# Designing a minibinder against Cmr5

An 89-residue minibinder sits against a largely helical face of Cmr5, a type III-B CRISPR module-associated protein from Pontiella sp. Every structure and outcome here comes from computer prediction, with no binding measured in the laboratory.

The target sequence, possibly one domain of the protein: MMQNLEQKRAAHALEMCRRFKFETKNKSDVVKPMTTMVLDCGMLPSMAFALDNSDRAHEEVFKAFIDYRGSKLSVKDYLEHLAKADAATLRTVTAEFMAYVRYLRRFANMKGA

The starting design: SLEEVLEKVKKLKKDNDDDVVRIIISAMINFVKFLLDPSNNPGVSFSQLVKLIDSADLDDDVFDDLLDILMEIRDILLDNGDDDKFDNQ

Co-folded model of the target and the binder:
Amino acid sequence: MMQNLEQKRAAHALEMCRRFKFETKNKSDVVKPMTTMVLDCGMLPSMAFALDNSDRAHEEVFKAFIDYRGSKLSVKDYLEHLAKADAATLRTVTAEFMAYVRYLRRFANMKGA
Amino acid sequence: SLEEVLEKVKKLKKDNDDDVVRIIISAMINFVKFLLDPSNNPGVSFSQLVKLIDSADLDDDVFDDLLDILMEIRDILLDNGDDDKFDNQ
Repeated sequence: MMQNLEQKRAAHALEMCRRFKFETKNKSDVVKPMTTMVLDCGMLPSMAFALDNSDRAHEEVFKAFIDYRGSKLSVKDYLEHLAKADAATLRTVTAEFMAYVRYLRRFANMKGA
Repeated sequence: SLEEVLEKVKKLKKDNDDDVVRIIISAMINFVKFLLDPSNNPGVSFSQLVKLIDSADLDDDVFDDLLDILMEIRDILLDNGDDDKFDNQ
């Protein structure tokens, strides 16, 4: 029995939100601006911003996504991987990020983050 | 297609009564009309549209609807090699 893609995204995001909610109250406030940053600037600059940010919360959102993609790479290594990928791959990964983080954002909001 | 996007954005305007939401949707309509016919005045850039939805404290359902439309526009621009239409720099 195969789950559809939306079920997979929702299930993974829910699990990550349960883990994150015990450790940081700001994850819901981070996810929304990251969504618009990726839309405006693209994945590569947004991931670079997350790596440079002292709050680590931005990096944790990308780590959740990278885990969803089935990768064990760090955020830094995944950024380098995407930087070497073709444009079609970057576009697909960007679309997958946007589709995934919608669930992460909504589940993070459920407890009044 | 941009024609399909324009119809989606027009329908979304009909479905929303909030003044701030309607202003943002109108800006999107104008931008799409510019992409369809460059003799039209675009009003705002793609990045300005993104900033509008980011700053507007929108309900999650409205935010997602507007994001979906901007993502479709972004994909069309990338397919056409129109990177210069994302920002004024």

The binder docks through its third and fourth helices. From helix 3, Phe46 and Val50 rest against the target's Leu39, while Ser47 and Asp54 hydrogen-bond to the target's Asp40 and Thr36. From helix 4, Phe63, Leu67, Leu70 and Met71 cover a patch that includes the target's Thr35, Thr36, Leu39 and Met98. The binder's Asp61, Asp64, Asp68 and Asp79 form salt bridges with target arginines.

Each step mutates the running best, initially this design, and is compared with it.

## Step 1: F46Y

Would F46Y make the binder better? Probably not; it looks unchanged. Phe46 lies against the target's Leu39, whereas tyrosine, the same ring with a hydroxyl added, only grazes it. The binder's Leu67 picks up contact with Leu39, perhaps compensating. The starting design stays.

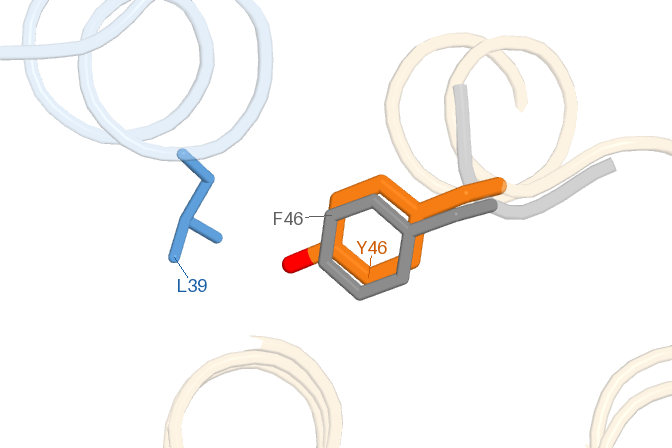
F46Y beside the target's Leu39, with the old side chain gray, the new one orange and target residues blue. In every panel, a dashed line is a polar contact in that particular model; the text goes by what most predictions agree on, which may be fewer bonds.

## Step 2: V50Y and D57E

Is the V50Y, D57E variant predicted to gain or lose affinity? It is likely to lose a great deal, and cannot be placed reliably on the target. Val50 nestles against the target's Thr36, Leu39 and Asp40, while Asp57, in a loop, only brushes the target's Lys32. A tyrosine ring may overfill the valine's space, but the mutations are not tested separately. Both are dropped.

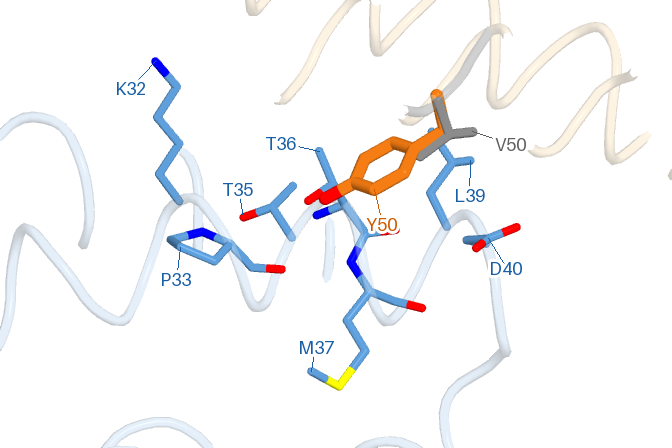
V50Y overlaid on the earlier design's pose, near the target's Thr36, Leu39 and Asp40.

## Step 3: D54H and D68Y

After D54H and D68Y, how well does this binder bind? Probably about as well as before. His54 keeps the aspartate's hydrogen bond to the target's Thr36 and also touches the target's Pro33. Tyr68 gives up a salt bridge with the target's Arg102 and leans against that arginine instead, as aromatic rings often do. Neither is carried forward.

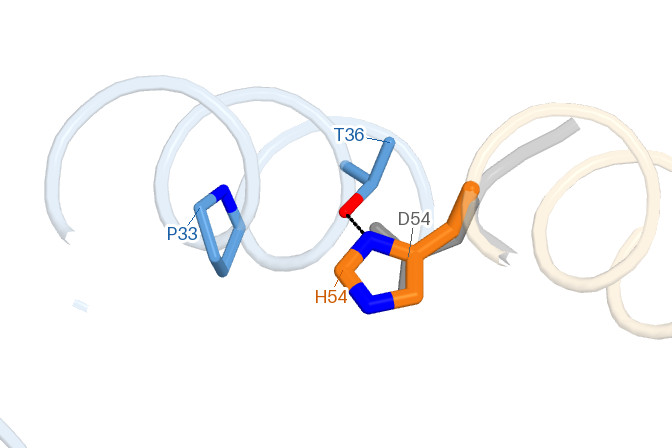
D54H with the target's Pro33 and Thr36.

## Step 4: L67T

Would L67T improve the binder? Probably, yes. In helix 4, Leu67 contacts the target's Thr35, and the shorter threonine contacts both Thr35 and Leu39. The binder's Phe63 now reaches Thr35 too, although its Phe46 and Val50 loosen from Leu39. A smaller side chain plausibly lets this part of the helix settle more comfortably. This becomes the running best.

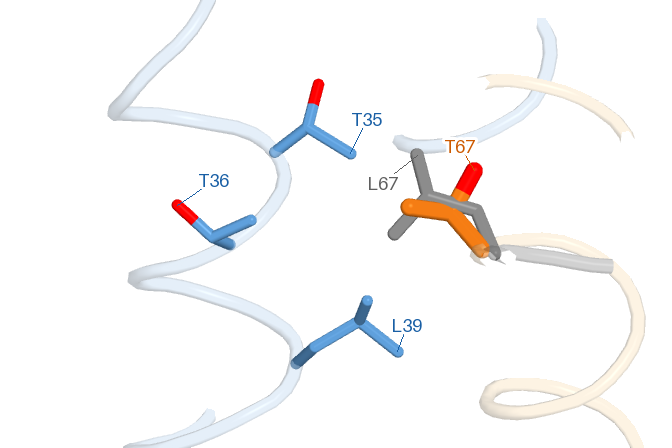
L67T among the target's Thr35, Thr36 and Leu39.

## Step 5: F46Y and M71L

Are F46Y and M71L together predicted to raise or lower affinity? They are predicted to raise it. Position 46 only skims the target's Leu39 with either ring. Met71 touches the target's Leu39, Thr94, Ala95 and Met98, and leucine keeps all but Thr94. Meanwhile, the binder's Asp64 loses its salt bridge to the target's Arg102.

Leucine is less flexible than methionine and may suit this nonpolar patch. F46Y looked neutral earlier, but M71L is never tested alone, so the credit stays with the pair. Both join the running best.

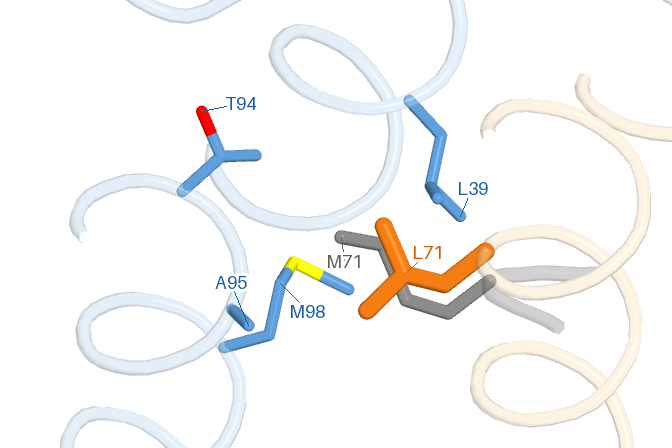
M71L with the target's Leu39, Thr94, Ala95 and Met98.

## Step 6: D17K and I53V

How well does the binder bind after D17K and I53V? Probably better than before. Neither position 17, in a loop, nor position 53, in helix 3, holds a steady contact with the target before or after. The binder's Val50 does regain the target's Leu39, so an indirect adjustment is possible, but the contacts offer no clear explanation. Both mutations are carried forward.

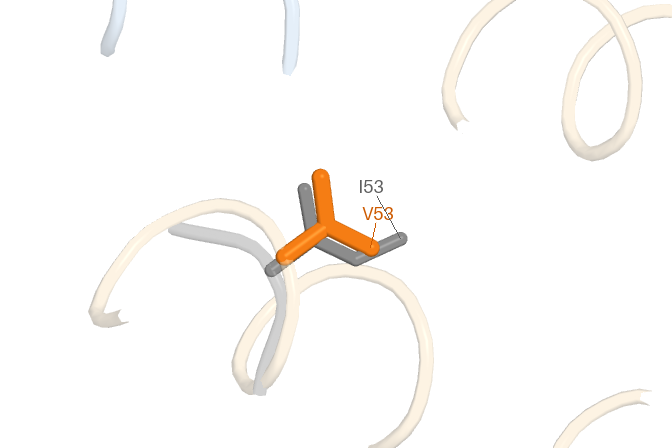
I53V, with no target residue close enough to draw.

## Step 7: L36I and D54N

Would L36I and D54N make a better binder? Probably not; it looks much the same. The binder's position 36, in helix 2, stays off the interface. Asn54 touches and hydrogen-bonds to the target's Thr36 just as aspartate does, suggesting that the negative charge is dispensable. The running best stands.

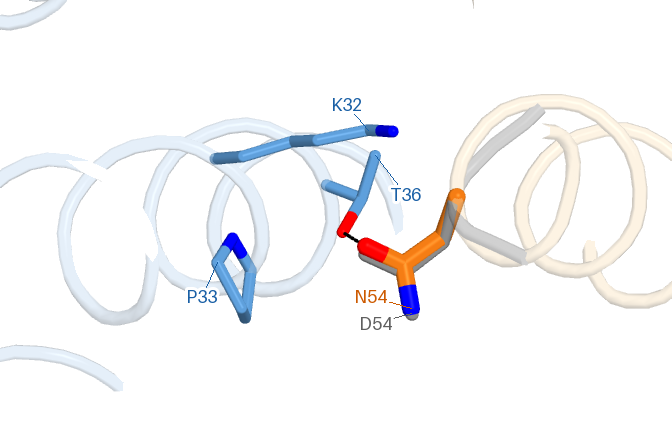
D54N near the target's Lys32, Pro33 and Thr36.

## Step 8: D54H

Is D54H alone expected to gain or lose affinity? Likely neither; the predicted affinity holds. Histidine again preserves the hydrogen bond to the target's Thr36 and adds contact with its Pro33. Touching more of the target brings no evident predicted benefit here, and Asp54 stays.

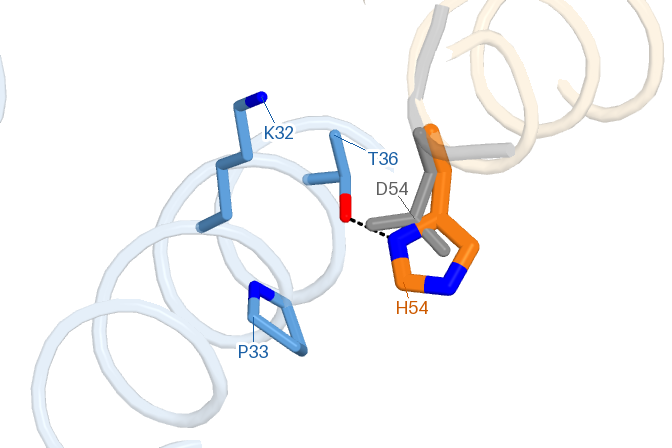
D54H beside the target's Lys32, Pro33 and Thr36.

## Step 9: D54G and L58F

After D54G and L58F, how well does the design bind? Probably about as well as before. Glycine has no side chain, so the hydrogen bond to the target's Thr36 goes and little contact remains. In the loop, Leu58 only brushes the target's Lys32, whereas Phe58 forms a backbone hydrogen bond with it. The binder's Asp75 also gains a salt bridge to the target's Arg91. Either the Thr36 bond matters little or these gains offset it. Neither mutation is kept.

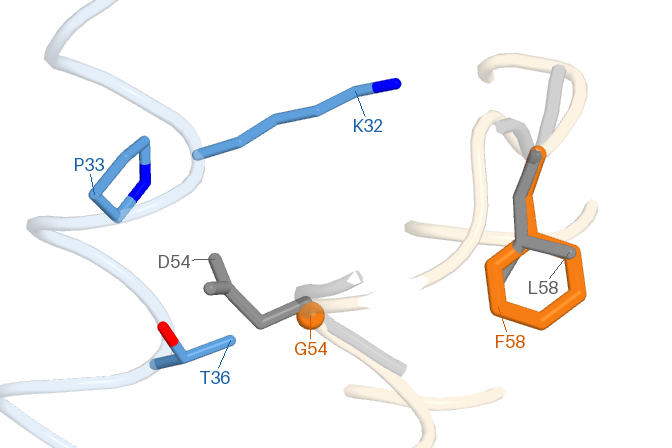
D54G and L58F near the target's Lys32, Pro33 and Thr36.

## Step 10: L70N and L71I

Would L70N and L71I improve the binder? Probably not; it looks far worse. Leu70 presses against the target's Leu39, which the polar asparagine hardly reaches. Leu71 spans the target's Leu39, Ala95 and Met98, but isoleucine, branching nearer the backbone, retains only Met98. The binder's Thr67 also loses the target's Thr35 and Leu39, and its Phe63 loses Thr36. The nonpolar center seems to loosen broadly, though the blame cannot be divided. Both leucines stay.

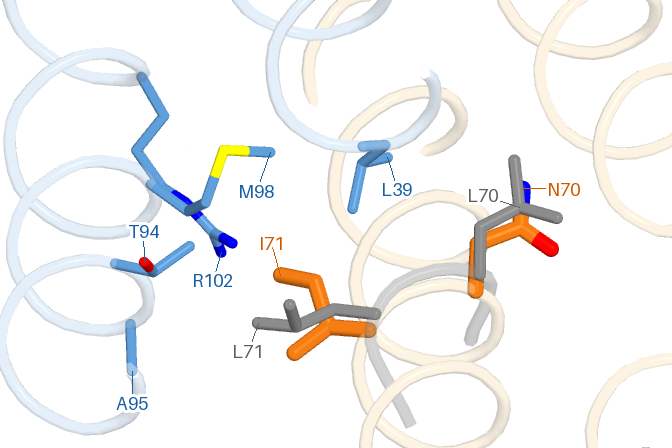
L70N and L71I facing the target's Leu39, Thr94, Ala95, Met98 and Arg102.

## Step 11: F63V

Is F63V expected to strengthen or weaken binding? It is expected to weaken it greatly. The Phe63 ring lies across the target's Lys32, Thr35, Thr36 and Arg105, and valine reaches only Arg105. The binder's Thr67 loses Thr35 as well. A new salt bridge from the binder's Asp57 to Lys32 does not rescue the variant, which suggests that this broad surface needs a large side chain to cover it. Phe63 stays.

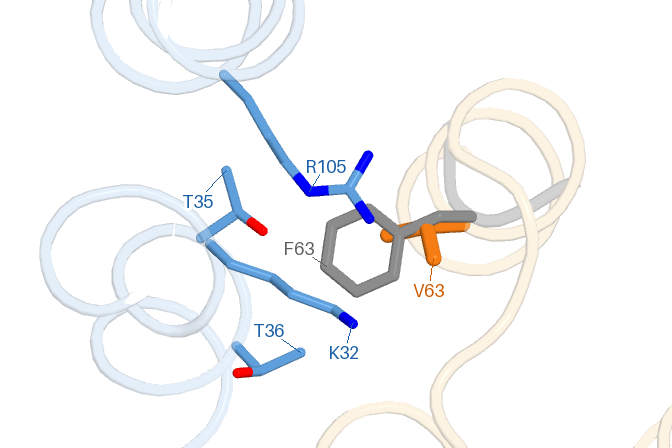
F63V with the target's Lys32, Thr35, Thr36 and Arg105.

## Step 12: T67I

After T67I, how well does this binder bind? Probably less well than before. Isoleucine touches the same target residues as threonine, Thr35 and Leu39, so the contacts alone do not explain the drop. Both side chains branch next to the backbone, but isoleucine is larger and lacks the hydroxyl. Since threonine is also predicted to outperform leucine, the site may prefer something small or mildly polar. Thr67 remains.

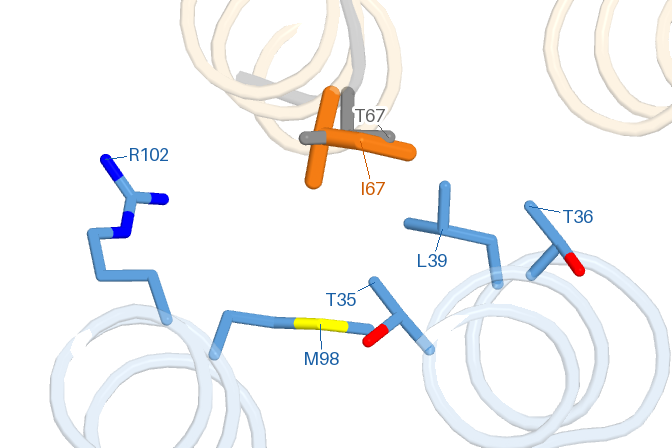
T67I amid the target's Thr35, Thr36, Leu39, Met98 and Arg102.

## Step 13: S47D

Would S47D make the binder better? Probably not; it looks much worse. The hydroxyl of Ser47 hydrogen-bonds to the target's Asp40. Aspartate replaces that partner with a negative charge close to another negative charge, so repulsion and the lost bond are the likely causes. The serine is retained.

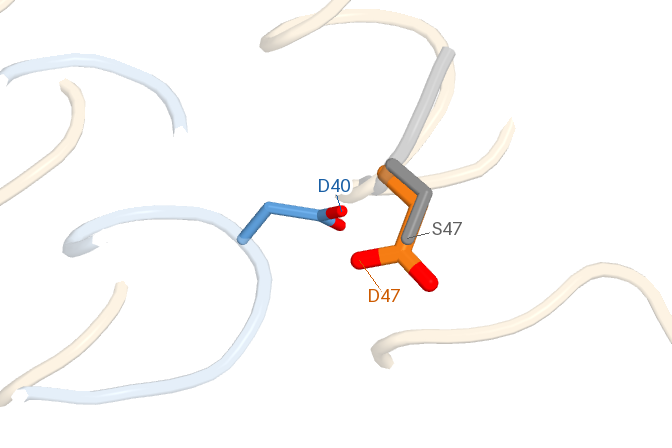
S47D next to the target's Asp40.

## Step 14: L71F

Is the L71F variant predicted to gain or lose affinity? It is likely to lose some. Phenylalanine keeps leucine's contacts with the target's Leu39, Ala95 and Met98 and adds Thr94, while the binder's Asp75 forms a salt bridge with the target's Arg91. Those additions do not explain a loss; perhaps the rigid ring fits the patch awkwardly. Leu71 stays.

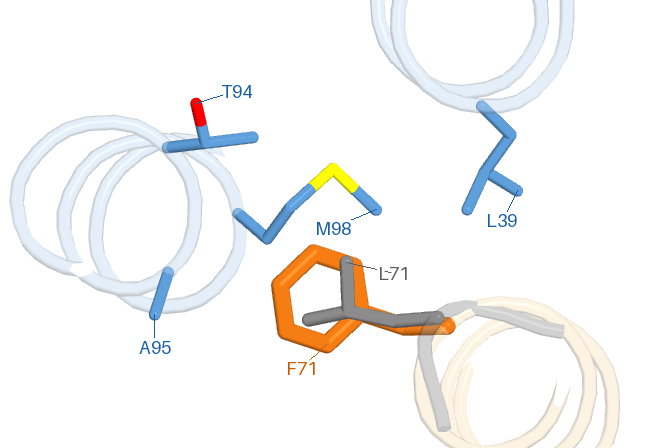
L71F against the target's Leu39, Thr94, Ala95 and Met98.

## Step 15: M28Q

With M28Q, how well does the binder bind? Probably better than before. Position 28 lies in helix 2, and neither methionine nor the more polar glutamine makes steady contact with the target. Elsewhere, the binder's Asp60 gains a salt bridge to the target's Lys32, and its Phe63 leaves the target's Arg105. Any effect is presumably indirect, and its cause is unclear. This variant becomes the running best.

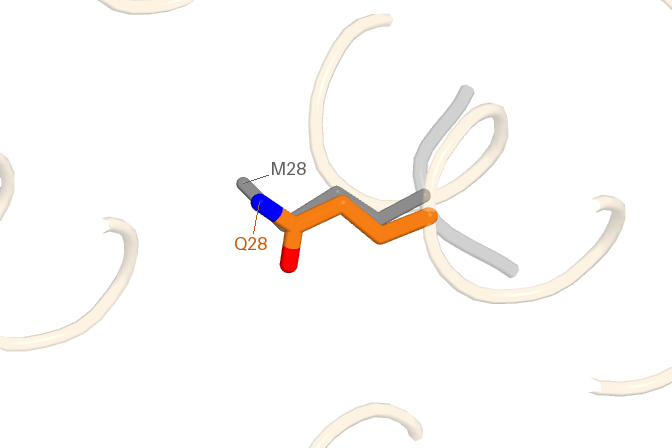
M28Q, with no target residue near enough to show.

## Step 16: Y46L and T67D

Would Y46L and T67D improve the binder? Probably not; it looks far worse, and no dependable bound arrangement emerges. In the running best, Tyr46 only grazes the target's Leu39, while Thr67 sits against its Thr35 and Leu39. Aspartate is small, but burying its charge beside a leucine could be costly. Y46L may also contribute, and both are discarded.

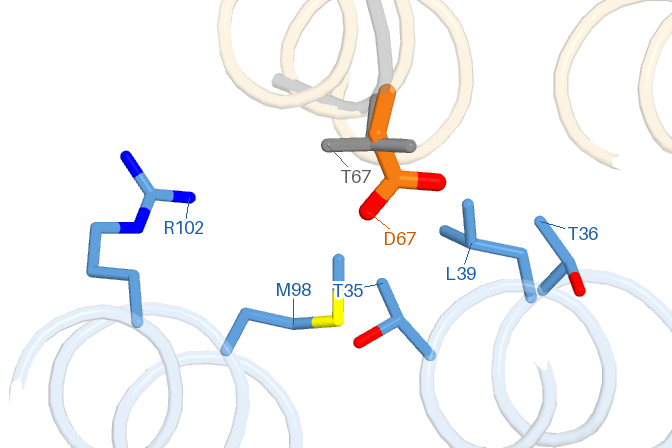
T67D overlaid on the earlier design's pose, near the target's Thr35, Thr36, Leu39, Met98 and Arg102.

## Step 17: R74H and D79Q

Are R74H and D79Q predicted to raise or lower affinity? They are predicted to lower it. Arg74 lies along the target's Leu39 and hydrogen-bonds to its backbone, whereas the shorter histidine scarcely reaches it. Neutral Gln79 cannot keep the aspartate's salt bridge with the target's Arg91. Either loss could matter, and regained contacts, from the binder's Asp60 to the target's Asn109 and from Phe63 to the target's Arg105, apparently fail to compensate. Neither mutation is kept.

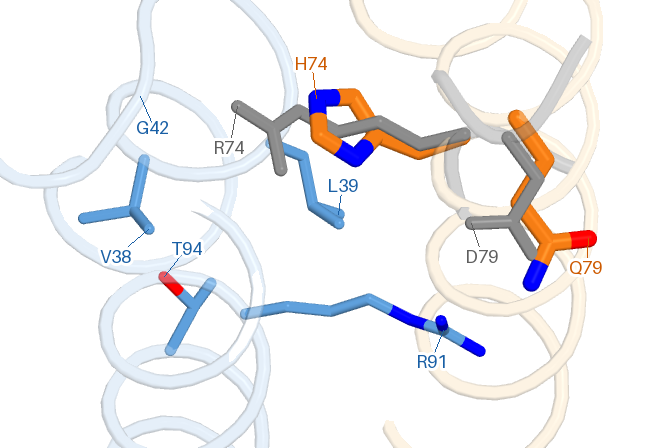
R74H and D79Q near the target's Val38, Leu39, Gly42, Arg91 and Thr94.

## The resulting design

The overall best is the design from step 15, carrying D17K, M28Q, F46Y, I53V, L67T and M71L. It is predicted to bind far better than the starting design, with a confidently modelled interface.

Its sequence: SLEEVLEKVKKLKKDNKDDVVRIIISAQINFVKFLLDPSNNPGVSYSQLVKLVDSADLDDDVFDDLTDILLEIRDILLDNGDDDKFDNQ

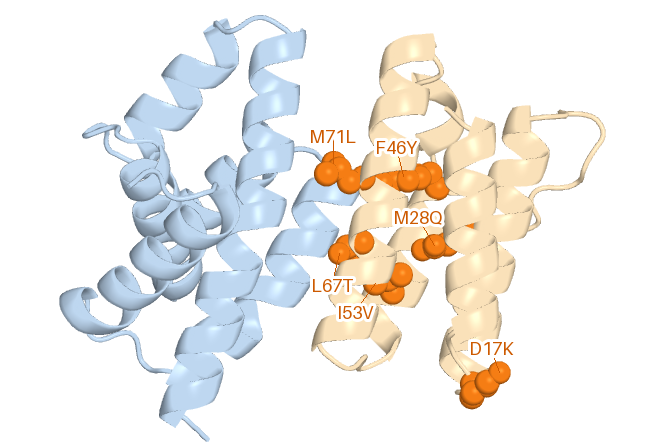
The final complex, with the target pale blue, the binder pale orange and side chains that differ from the start as orange spheres.

## What this target wants

The predictions favor a closely fitted, mostly nonpolar center over the target's Thr35, Thr36, Leu39 and Met98. On the binder, that means a large ring at 63, a small, uncharged threonine at 67, and leucine rather than phenylalanine at 71. Val50 and Leu70 complete the patch, although their replacements are tested only alongside other mutations.

Around this center, the predictions favor a neutral hydrogen-bond donor at binder position 47, facing the target's Asp40. They also support keeping the long reach of the binder's Arg74 and the acidic Asp79, judged as a pair. The binder's Asp60, Asp61, Asp64 and Asp68 complement the target's Lys32, Arg102, Arg105 and Arg106, though not every salt bridge appears essential. Binder position 54 is tolerant, and changes away from the interface can help for reasons the contacts leave open.

The predictions argue against a negative charge opposite the target's Asp40, a shrunken side chain at binder position 63, and extra bulk at 67 or 71. With less certainty, they also disfavor a large ring at 50, a charge at 67 and a polar residue at 70.